The target is a DUF427 domain-containing protein from Aureimonas, possibly just one domain of it. The site, bound in the models by a 118-residue nanobody, consists mostly of loops, with two aromatic residues contributed by strands.

Target sequence: MSAVSQSTLRVEREPQPVNVTFHDTVIASTTEALRLYEGNREPVLYIPREHVEMAYFDESDKRTTCPLKGEARYWSISAGGYGETDAVWSYDDPKPAARQIAGYLAFYPDKVRIVVGQGK

Starting nanobody: QVQLVESGGGLVQPGGSLRLSCVDSRSTYSNDYYNWYRQAPGKERELVAALLFDDNTLYADSVKGRFTISRDNAKNTVYLQMRDLKPEDTAVYYCNLTLDPGRSDNPWGQGTQVTVSS

Predicted complex (target, then binder):
């Protein structure tokens, strides 16, 4: 499609550990997170699927399409007696510009707690 | 809720031009991508053009060089200028937003019909 789209997306490794919790449950813990920069949007952390506790997730029928990244799939979280709808997404078969994040999971920061590094 | 209204379609001869408009009822600039899609009878909806962040643009190969997406922030309007129209451009054209991701009630509107026929 277009090479101009690569100037909009930039992926960097996050060198610090990333932990994601949902209420009192740790749902992801990794040292291999990727940080996606997309224009002036807030950067998004993408976590390798193998470092995420997928047993807490219920696949959603929700789909969205991005002209740069492709189609996103969604999951809801169910853990510890709590639930949150469509809190997790992934581009499992992304467009070429987003190939580096294929299959990685991202989380809405207002629906989970994301801590980079030691955190507080 | 985001409300985008398409207009400007019509009947045009091959080689002709049309300018489609997409009015965004929101009053503030956002970090969302504005898209034009089209759907011909019996076909899936396809991306035609996108106005990306910092006014970068993306076009389908079939329309590159003939279509131009732009915006006028004072009017909260995004345009699709179509030139050198061909019969295969016949479709209903839709505008919508790409919010990153899962942040929108962004239903498809009725669109605006473009018919290219001699």
């Amino acid at each position: 499609m277009s090479a101009v789209s690569q100037s909009t997306l930039r992926v960097e490794r996050e060198p610090q550990p990333v932990n994601v919790t949902f209420h009192d449950t740790v749902i992801a813990s990794t040292t291999e997170a990727l940080r996606l920069y997309e224009g002036n949007r807030e950067p998004v952390l993408y976590i390798p699927r193998e470092h995420v506790e997928m047993a807490y997730f219920d696949e959603s029928d929700k789909r969205t399409t991005c002209p740069l990244k492709g189609e996103a799939r969604y999951w809801s979280i169910s853990a510890g007696g709590y639930g949150e709808t469509d809190a997790v997404w992934s581009y499992d078969d992304p467009k070429p510009a987003a190939r580096q994040i294929a299959g990685y999971l991202a989380f809405y920061p207002d629906k989970v707690r994301i801590v980079v590094g030691q955190g507080k | 809720q985001v409300q985008l209204v398409e207009s400007g379609g019509g009947l045009v001869q091959p080689g002709g031009s049309l300018r489609l408009s997409c009015v965004d009822s929101r009053s503030t600039y956002s970090n969302d991508y504005y898209n034009w899609y089209r759907q011909a009878p019996g076909k899936e909806r396809e991306l035609v053009a996108a106005l990306l962040f910092d006014d970068n643009t993306l076009y389908a190969d079939s329309v590159k060089g003939r279509f131009t997406i732009s915006r006028d922030n004072a009017k909260n309007t995004v345009y699709l200028q179509m030139r050198d129209l061909k019969p295969e451009d016949t479709a209903v054209y839709y505008c919508n937003l790409t919010l990153d991701p899962g942040r929108s009630d962004n239903p498809w509107g009725q669109g605006t019909q473009v018919t290219v026929s001699s």

Numbering runs sequentially along each chain, not by an antibody scheme. All structures and effects on binding here are computed predictions, and none has been measured. Each design is compared with the parent sequence, meaning the best one up to that point.

## Design 1: positions 31 and 56

Is it worth making Asn31Ser and Asn56Glu in the binder? Not for binding: little change is expected, so the parent sequence stays.

In CDR1, Ser31 still touches the target's Arg41 but loses the hydrogen bond to its Asn40. In CDR2, Glu56 gains one to target Thr8, while binder Arg103 loses its salt bridge to target Asp110. Gains and losses may simply cancel.

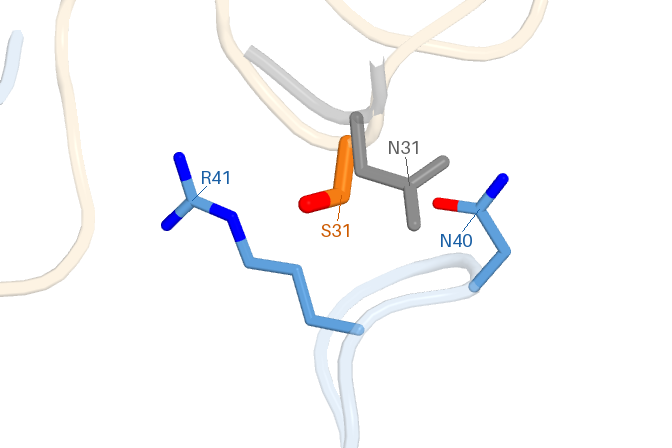
Asn31Ser beside target Asn40 and Arg41, with the old side chain gray, the new one orange and target residues blue. Each close-up shows one of several predicted models, with close polar atoms joined by dashes; a bond that most other predictions lack is treated as absent in the text.

## Design 2: positions 102 and 106

Gain, loss or no change from Gly102His with Asn106Asp, both in CDR3? A predicted gain, and this becomes the parent sequence.

The contacts do not explain it. Gly102 made backbone hydrogen bonds to the target's Lys62, Tyr74 and Tyr108, whereas His102 only grazes Tyr108. Asp106 brushes target Thr64 and Thr65, where asparagine had no steady partner. Neither edit can claim the credit alone.

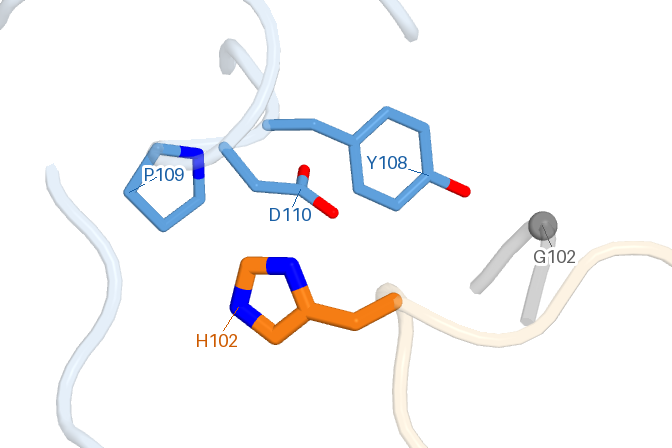
Gly102His near target Tyr108, Pro109 and Asp110, with the old binder laid onto the new pose.

## Design 3: position 99

Does Leu99Asp leave the target bound more firmly than the parent sequence does? No, less firmly, by prediction.

Leu99 in CDR3 hardly reaches the target's Arg41, and Asp99 hardly reaches its Thr64. Yet the pose shifts, and binder Tyr33 loses its packing against Arg41 as binder Phe53 moves onto it. Leucine may help shape the loop in a way that a short, charged side chain cannot.

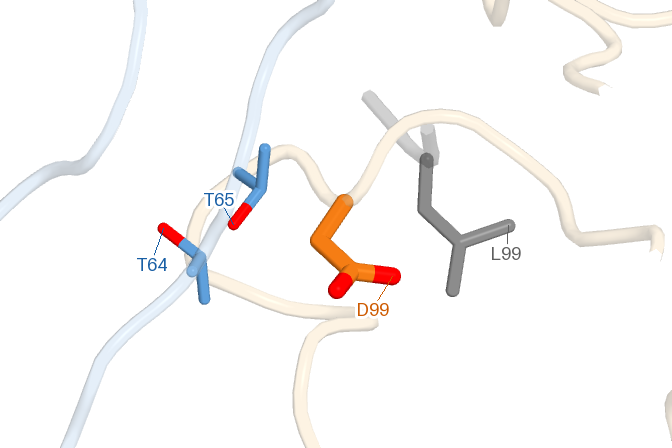
Leu99Asp near target Thr64 and Thr65, with the old binder laid onto the new pose.

## Design 4: position 102

Which binds more tightly, the His102Pro variant or the parent sequence? The variant is predicted to, and it is carried forward.

Where histidine made only glancing contact, proline rests against the target's Trp89 and forms a backbone hydrogen bond to its Tyr108. Binder Pro101, Arg103 and Ser104 also pick up contacts, including a backbone hydrogen bond from Arg103 to target Tyr74. Proline sits well against aromatic rings, and its restricted backbone probably steadies the loop.

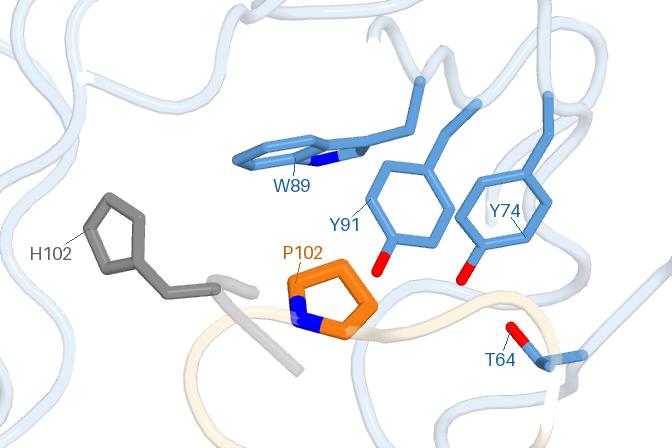
His102Pro among target Thr64, Tyr74, Trp89 and Tyr91, with the old binder laid onto the new pose.

## Design 5: positions 58 and 103

What about Leu58Val with Arg103Phe: worth making? Probably not; binding is predicted to fall sharply.

Leu58 in CDR2 lies against the target's Pro67, which the shorter valine scarcely reaches. Phe103 packs against target Tyr108 but gives up the backbone hydrogen bond to target Tyr74. Two separate patches are disturbed, and either could be responsible.

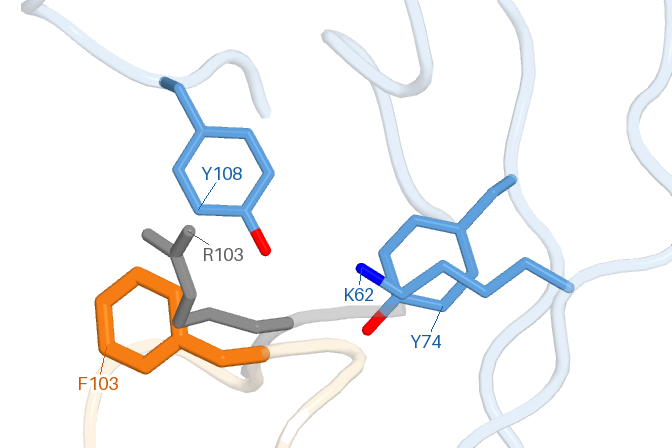
Arg103Phe beside target Lys62, Tyr74 and Tyr108.

## Design 6: positions 98 and 102

Do Thr98Asp and Pro102His bring a gain, a loss or no change? A large predicted loss.

In CDR3, Asp98 keeps threonine's contacts with the target's Arg41, Cys66 and Pro67, though it brings a charge to a partly nonpolar spot. His102 finds target Lys62 and Thr64 but leaves target Trp89, as does binder Pro101. Design 4 suggests that removing proline explains at least part of the drop.

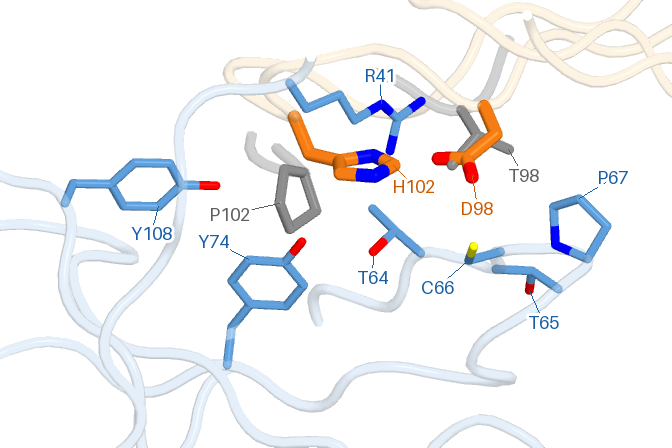
Thr98Asp and Pro102His with target Arg41, Thr64 to Pro67, Tyr74 and Tyr108.

## Design 7: position 104

Would Ser104Phe give a firmer hold on the target? No, the modelled hold is much weaker.

Ser104 nestles among the target's Lys62, Tyr74 and Asp86, hydrogen bonding to the last. Phenylalanine retains only a light touch on Lys62, and binder Arg103 loses its bond to Tyr74. The niche appears too small for so large a ring.

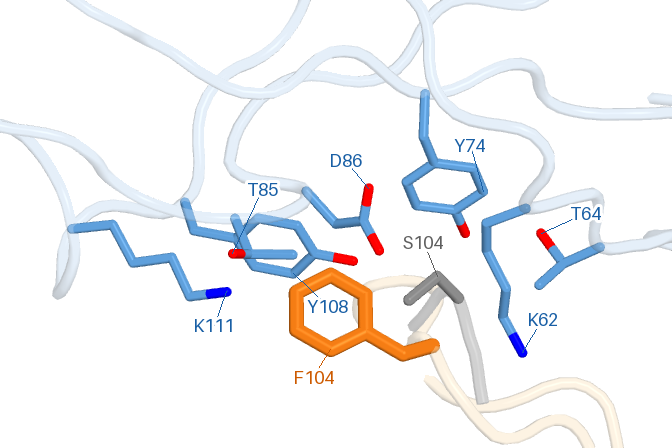
Ser104Phe with target residues including Lys62, Tyr74 and Asp86.

## Design 8: position 33

Set Tyr33Glu against the parent sequence: which binds more tightly? The parent sequence, according to the prediction.

Tyr33 in CDR1 hydrogen bonds to the target's Glu38 and packs against Glu38, Arg41, Cys66 and Pro67. Glutamate forms a salt bridge with Arg41, but abandons that packing and sits near the like charge of Glu38. Binder Asn31 and Thr98 also lose their backbone bonds to Arg41. One salt bridge seems a poor trade for all this.

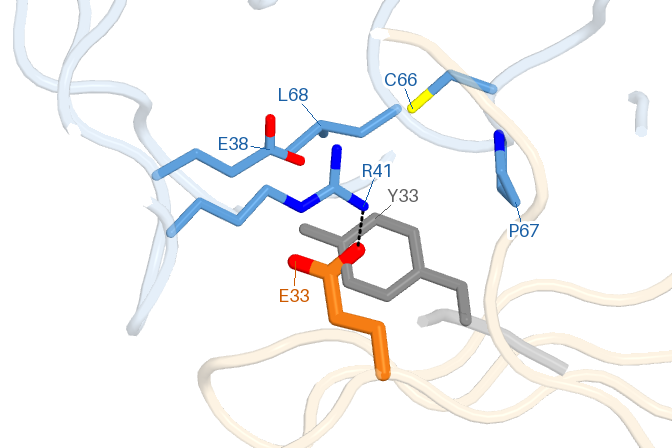
Tyr33Glu beside target Glu38, Arg41, Cys66, Pro67 and Leu68.

## Design 9: positions 52 and 104

Are Leu52Ile and Ser104Pro worth making? Probably, yes. A large gain in binding is predicted, and both edits enter the parent sequence.

Ile52 in CDR2 skims the target's Pro67, as leucine did, and now its Leu68 too. Pro104 keeps serine's packing against target Lys62, Tyr74 and Asp86 without the hydrogen bond, and binder Asp105 gains a salt bridge to Lys62. A compact, stiffening residue plausibly suits this niche, though the isoleucine may share the credit.

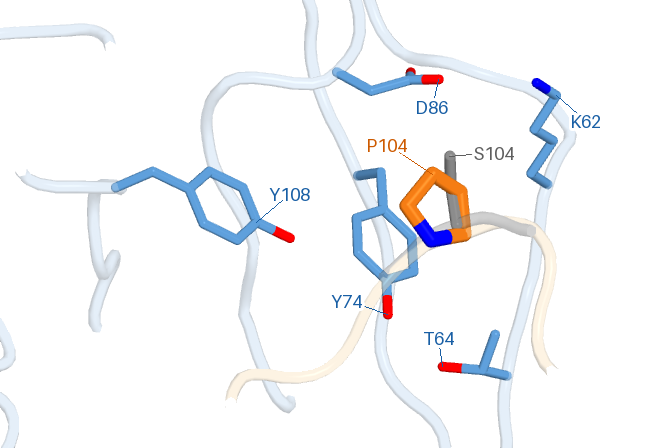
Ser104Pro among target Lys62, Thr64, Tyr74, Asp86 and Tyr108.

## Design 10: positions 33 and 99

Gain, loss or no change from Tyr33Gln with Leu99Met? A large predicted loss.

The binder cannot be placed with confidence, so the new contacts are unknown. The parent sequence's Tyr33 spans four target residues, while its Leu99 only grazes target Arg41. Losing the ring is a natural suspect, but both positions have already proved sensitive in the models.

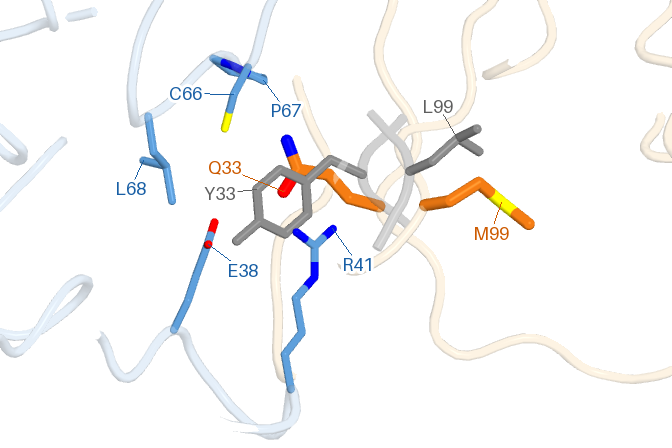
Tyr33Gln and Leu99Met with target Glu38, Arg41, Cys66, Pro67 and Leu68.

## Design 11: positions 102 and 104

Is the target held more firmly after Pro102His and Pro104Gly? No, far less firmly in the prediction.

His102 is well connected, hydrogen bonding to the target's Tyr74, Tyr91 and Tyr108 and packing against its Trp89. Gly104, however, trades proline's packing for a backbone bond to target Lys62. Binder Pro101 leaves Trp89, and binder Arg103 loses its bond to Tyr74. Extra hydrogen bonds apparently cannot repay the packing and rigidity of two prolines.

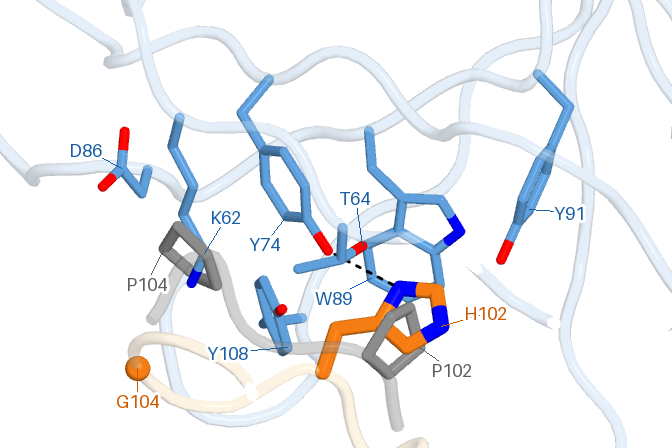
Pro102His and Pro104Gly with target residues including Lys62, Tyr74, Trp89 and Tyr108.

## Design 12: positions 33 and 53

Which is the tighter binder, the parent sequence or the variant with Tyr33Met and Phe53Pro? The parent sequence is expected to be.

Met33 covers the target's Arg41, Cys66, Pro67 and Leu68, but loses tyrosine's hydrogen bond to its Glu38. In CDR2, Pro53 keeps target Thr8 and Glu38 while letting go of Gly39 and Leu68, which phenylalanine also reached. Either missing aromatic ring could account for the decline.

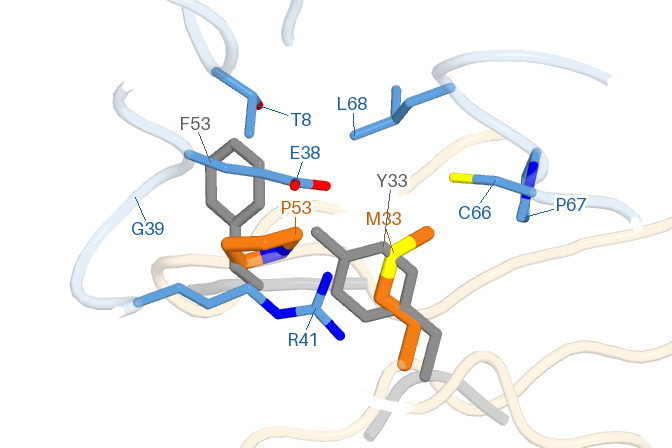
Tyr33Met and Phe53Pro with target residues including Thr8, Glu38, Gly39 and Leu68.

## Design 13: position 103

Is Arg103Ile a worthwhile edit? Probably not; predicted binding falls steeply.

Arg103 lies near the like charge of the target's Lys111, but it also packs against target Tyr108 and makes the backbone bond to target Tyr74. Isoleucine only skims those tyrosines. Phenylalanine lost the same bond in design 5, suggesting that arginine helps position the backbone and that this outweighs any repulsion.

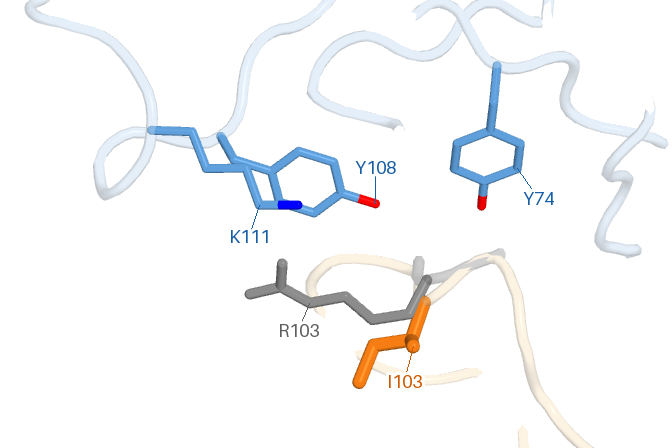
Arg103Ile beside target Tyr74, Tyr108 and Lys111.

## Design 14: position 50

Does Ala50Met mean a gain, a loss or no change? A large loss is predicted.

Ala50 in CDR2 sits against the target's Pro67, alongside binder Tyr33, Asn35, Leu47, Leu58 and Thr98. With methionine, no reliable placement emerges. The likeliest reading is that the longer side chain fills space that Pro67 needs.

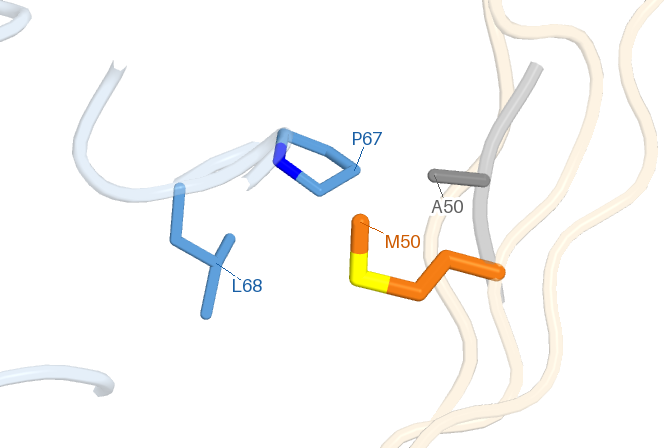
Ala50Met beside target Pro67 and Leu68.

## Design 15: positions 98 and 101

Do Thr98Ser and Pro101Leu tighten the binder's grip? No, the computed grip is much looser.

Ser98 keeps the backbone bond to the target's Arg41 and adds a hydrogen bond to the backbone of its Thr65. Lacking threonine's methyl group, though, it no longer packs against target Cys66 and Pro67. Leu101 keeps target Tyr108 but loses Trp89. Both edits shed nonpolar contact, and either may be the cause.

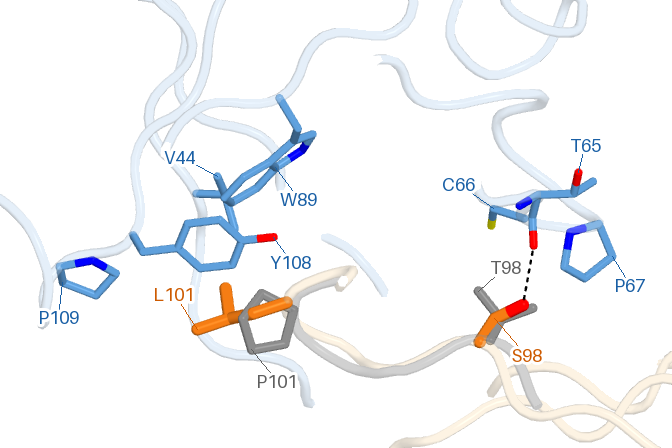
Thr98Ser and Pro101Leu with target residues including Thr65, Cys66, Pro67, Trp89 and Tyr108.

## Design 16: positions 98 and 105

Compare Thr98Tyr plus Asp105Tyr with the parent sequence: which binds better? The prediction favors the parent sequence.

Tyr98 keeps threonine's contacts, extends over the target's Thr64 and Thr65, and hydrogen bonds to its Tyr91. Tyr105 forfeits the salt bridge to target Lys62, and binder Pro101 slips off target Trp89. Those losses may mask a benefit at 98, but the pairing leaves that open.

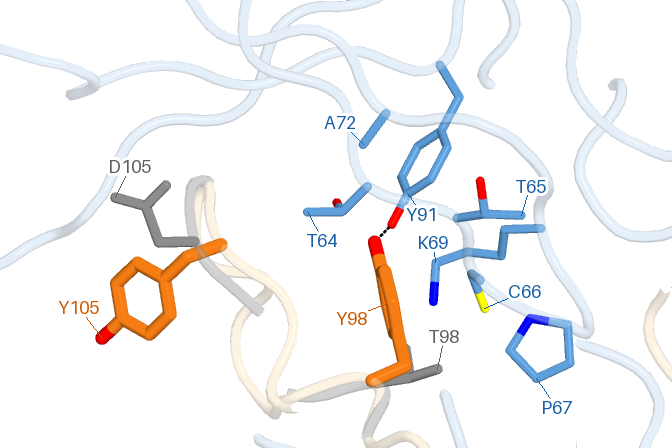
Thr98Tyr and Asp105Tyr with target residues including Thr64 to Pro67 and Tyr91.

## Design 17: positions 31 and 106

Would Asn31Gln with Asp106Leu be worth having? Probably not; a large drop in binding is predicted.

Gln31 meets the target's Arg41 just as asparagine does. Leu106 loses aspartate's contact with target Thr64, and two nearby links go as well: binder Arg103 to target Tyr74, and binder Asp105 to target Lys62. This hints that Asp106 supports the loop's shape, although the two edits are not separated.

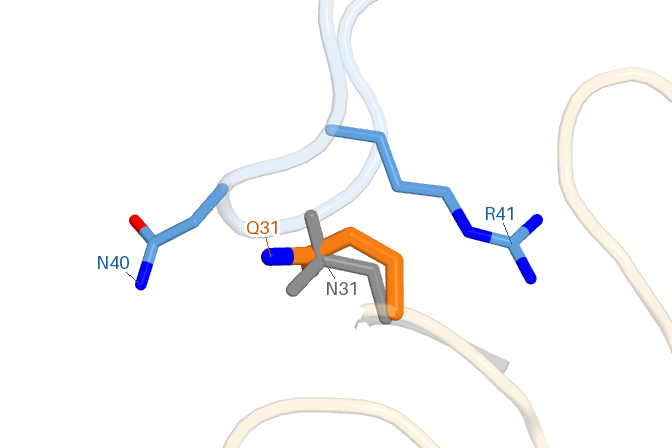
Asn31Gln beside target Asn40 and Arg41.

## What this target wants

The best overall is design 9, which carries Leu52Ile, Gly102Pro, Ser104Pro and Asn106Asp. It is predicted to bind far better than the starting nanobody, with a confidently modelled interface.

Final sequence: QVQLVESGGGLVQPGGSLRLSCVDSRSTYSNDYYNWYRQAPGKERELVAALIFDDNTLYADSVKGRFTISRDNAKNTVYLQMRDLKPEDTAVYYCNLTLDPPRPDDPWGQGTQVTVSS

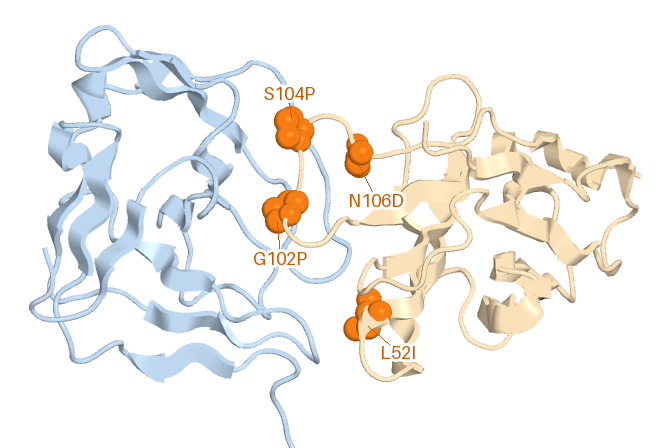
The final complex, with the target pale blue, the binder pale orange and side chains that differ from the start as orange spheres.

The predictions favor a close-fitting cradle around the target's Pro67: a small alanine at binder position 50, leucine at 58, threonine at 98, and a tyrosine at 33 that also reaches target Glu38 and Arg41. Binder Phe53 covers the neighboring loop, and binder Asp100 pairs with Arg41.

They also favor a proline-rich CDR3 against the target's Tyr74, Trp89 and Tyr108, with prolines at binder positions 101, 102 and 104, arginine at 103, and aspartates at 105, facing target Lys62, and at 106. The evidence is firmest for positions 33, 50, 102, 103 and 104, where single edits isolate the effect.

In these models, the things to avoid are bulk at binder positions 50 and 104, negative charge at 33 and 99, and edits that loosen the CDR3 loop or break the backbone bond between binder Arg103 and target Tyr74.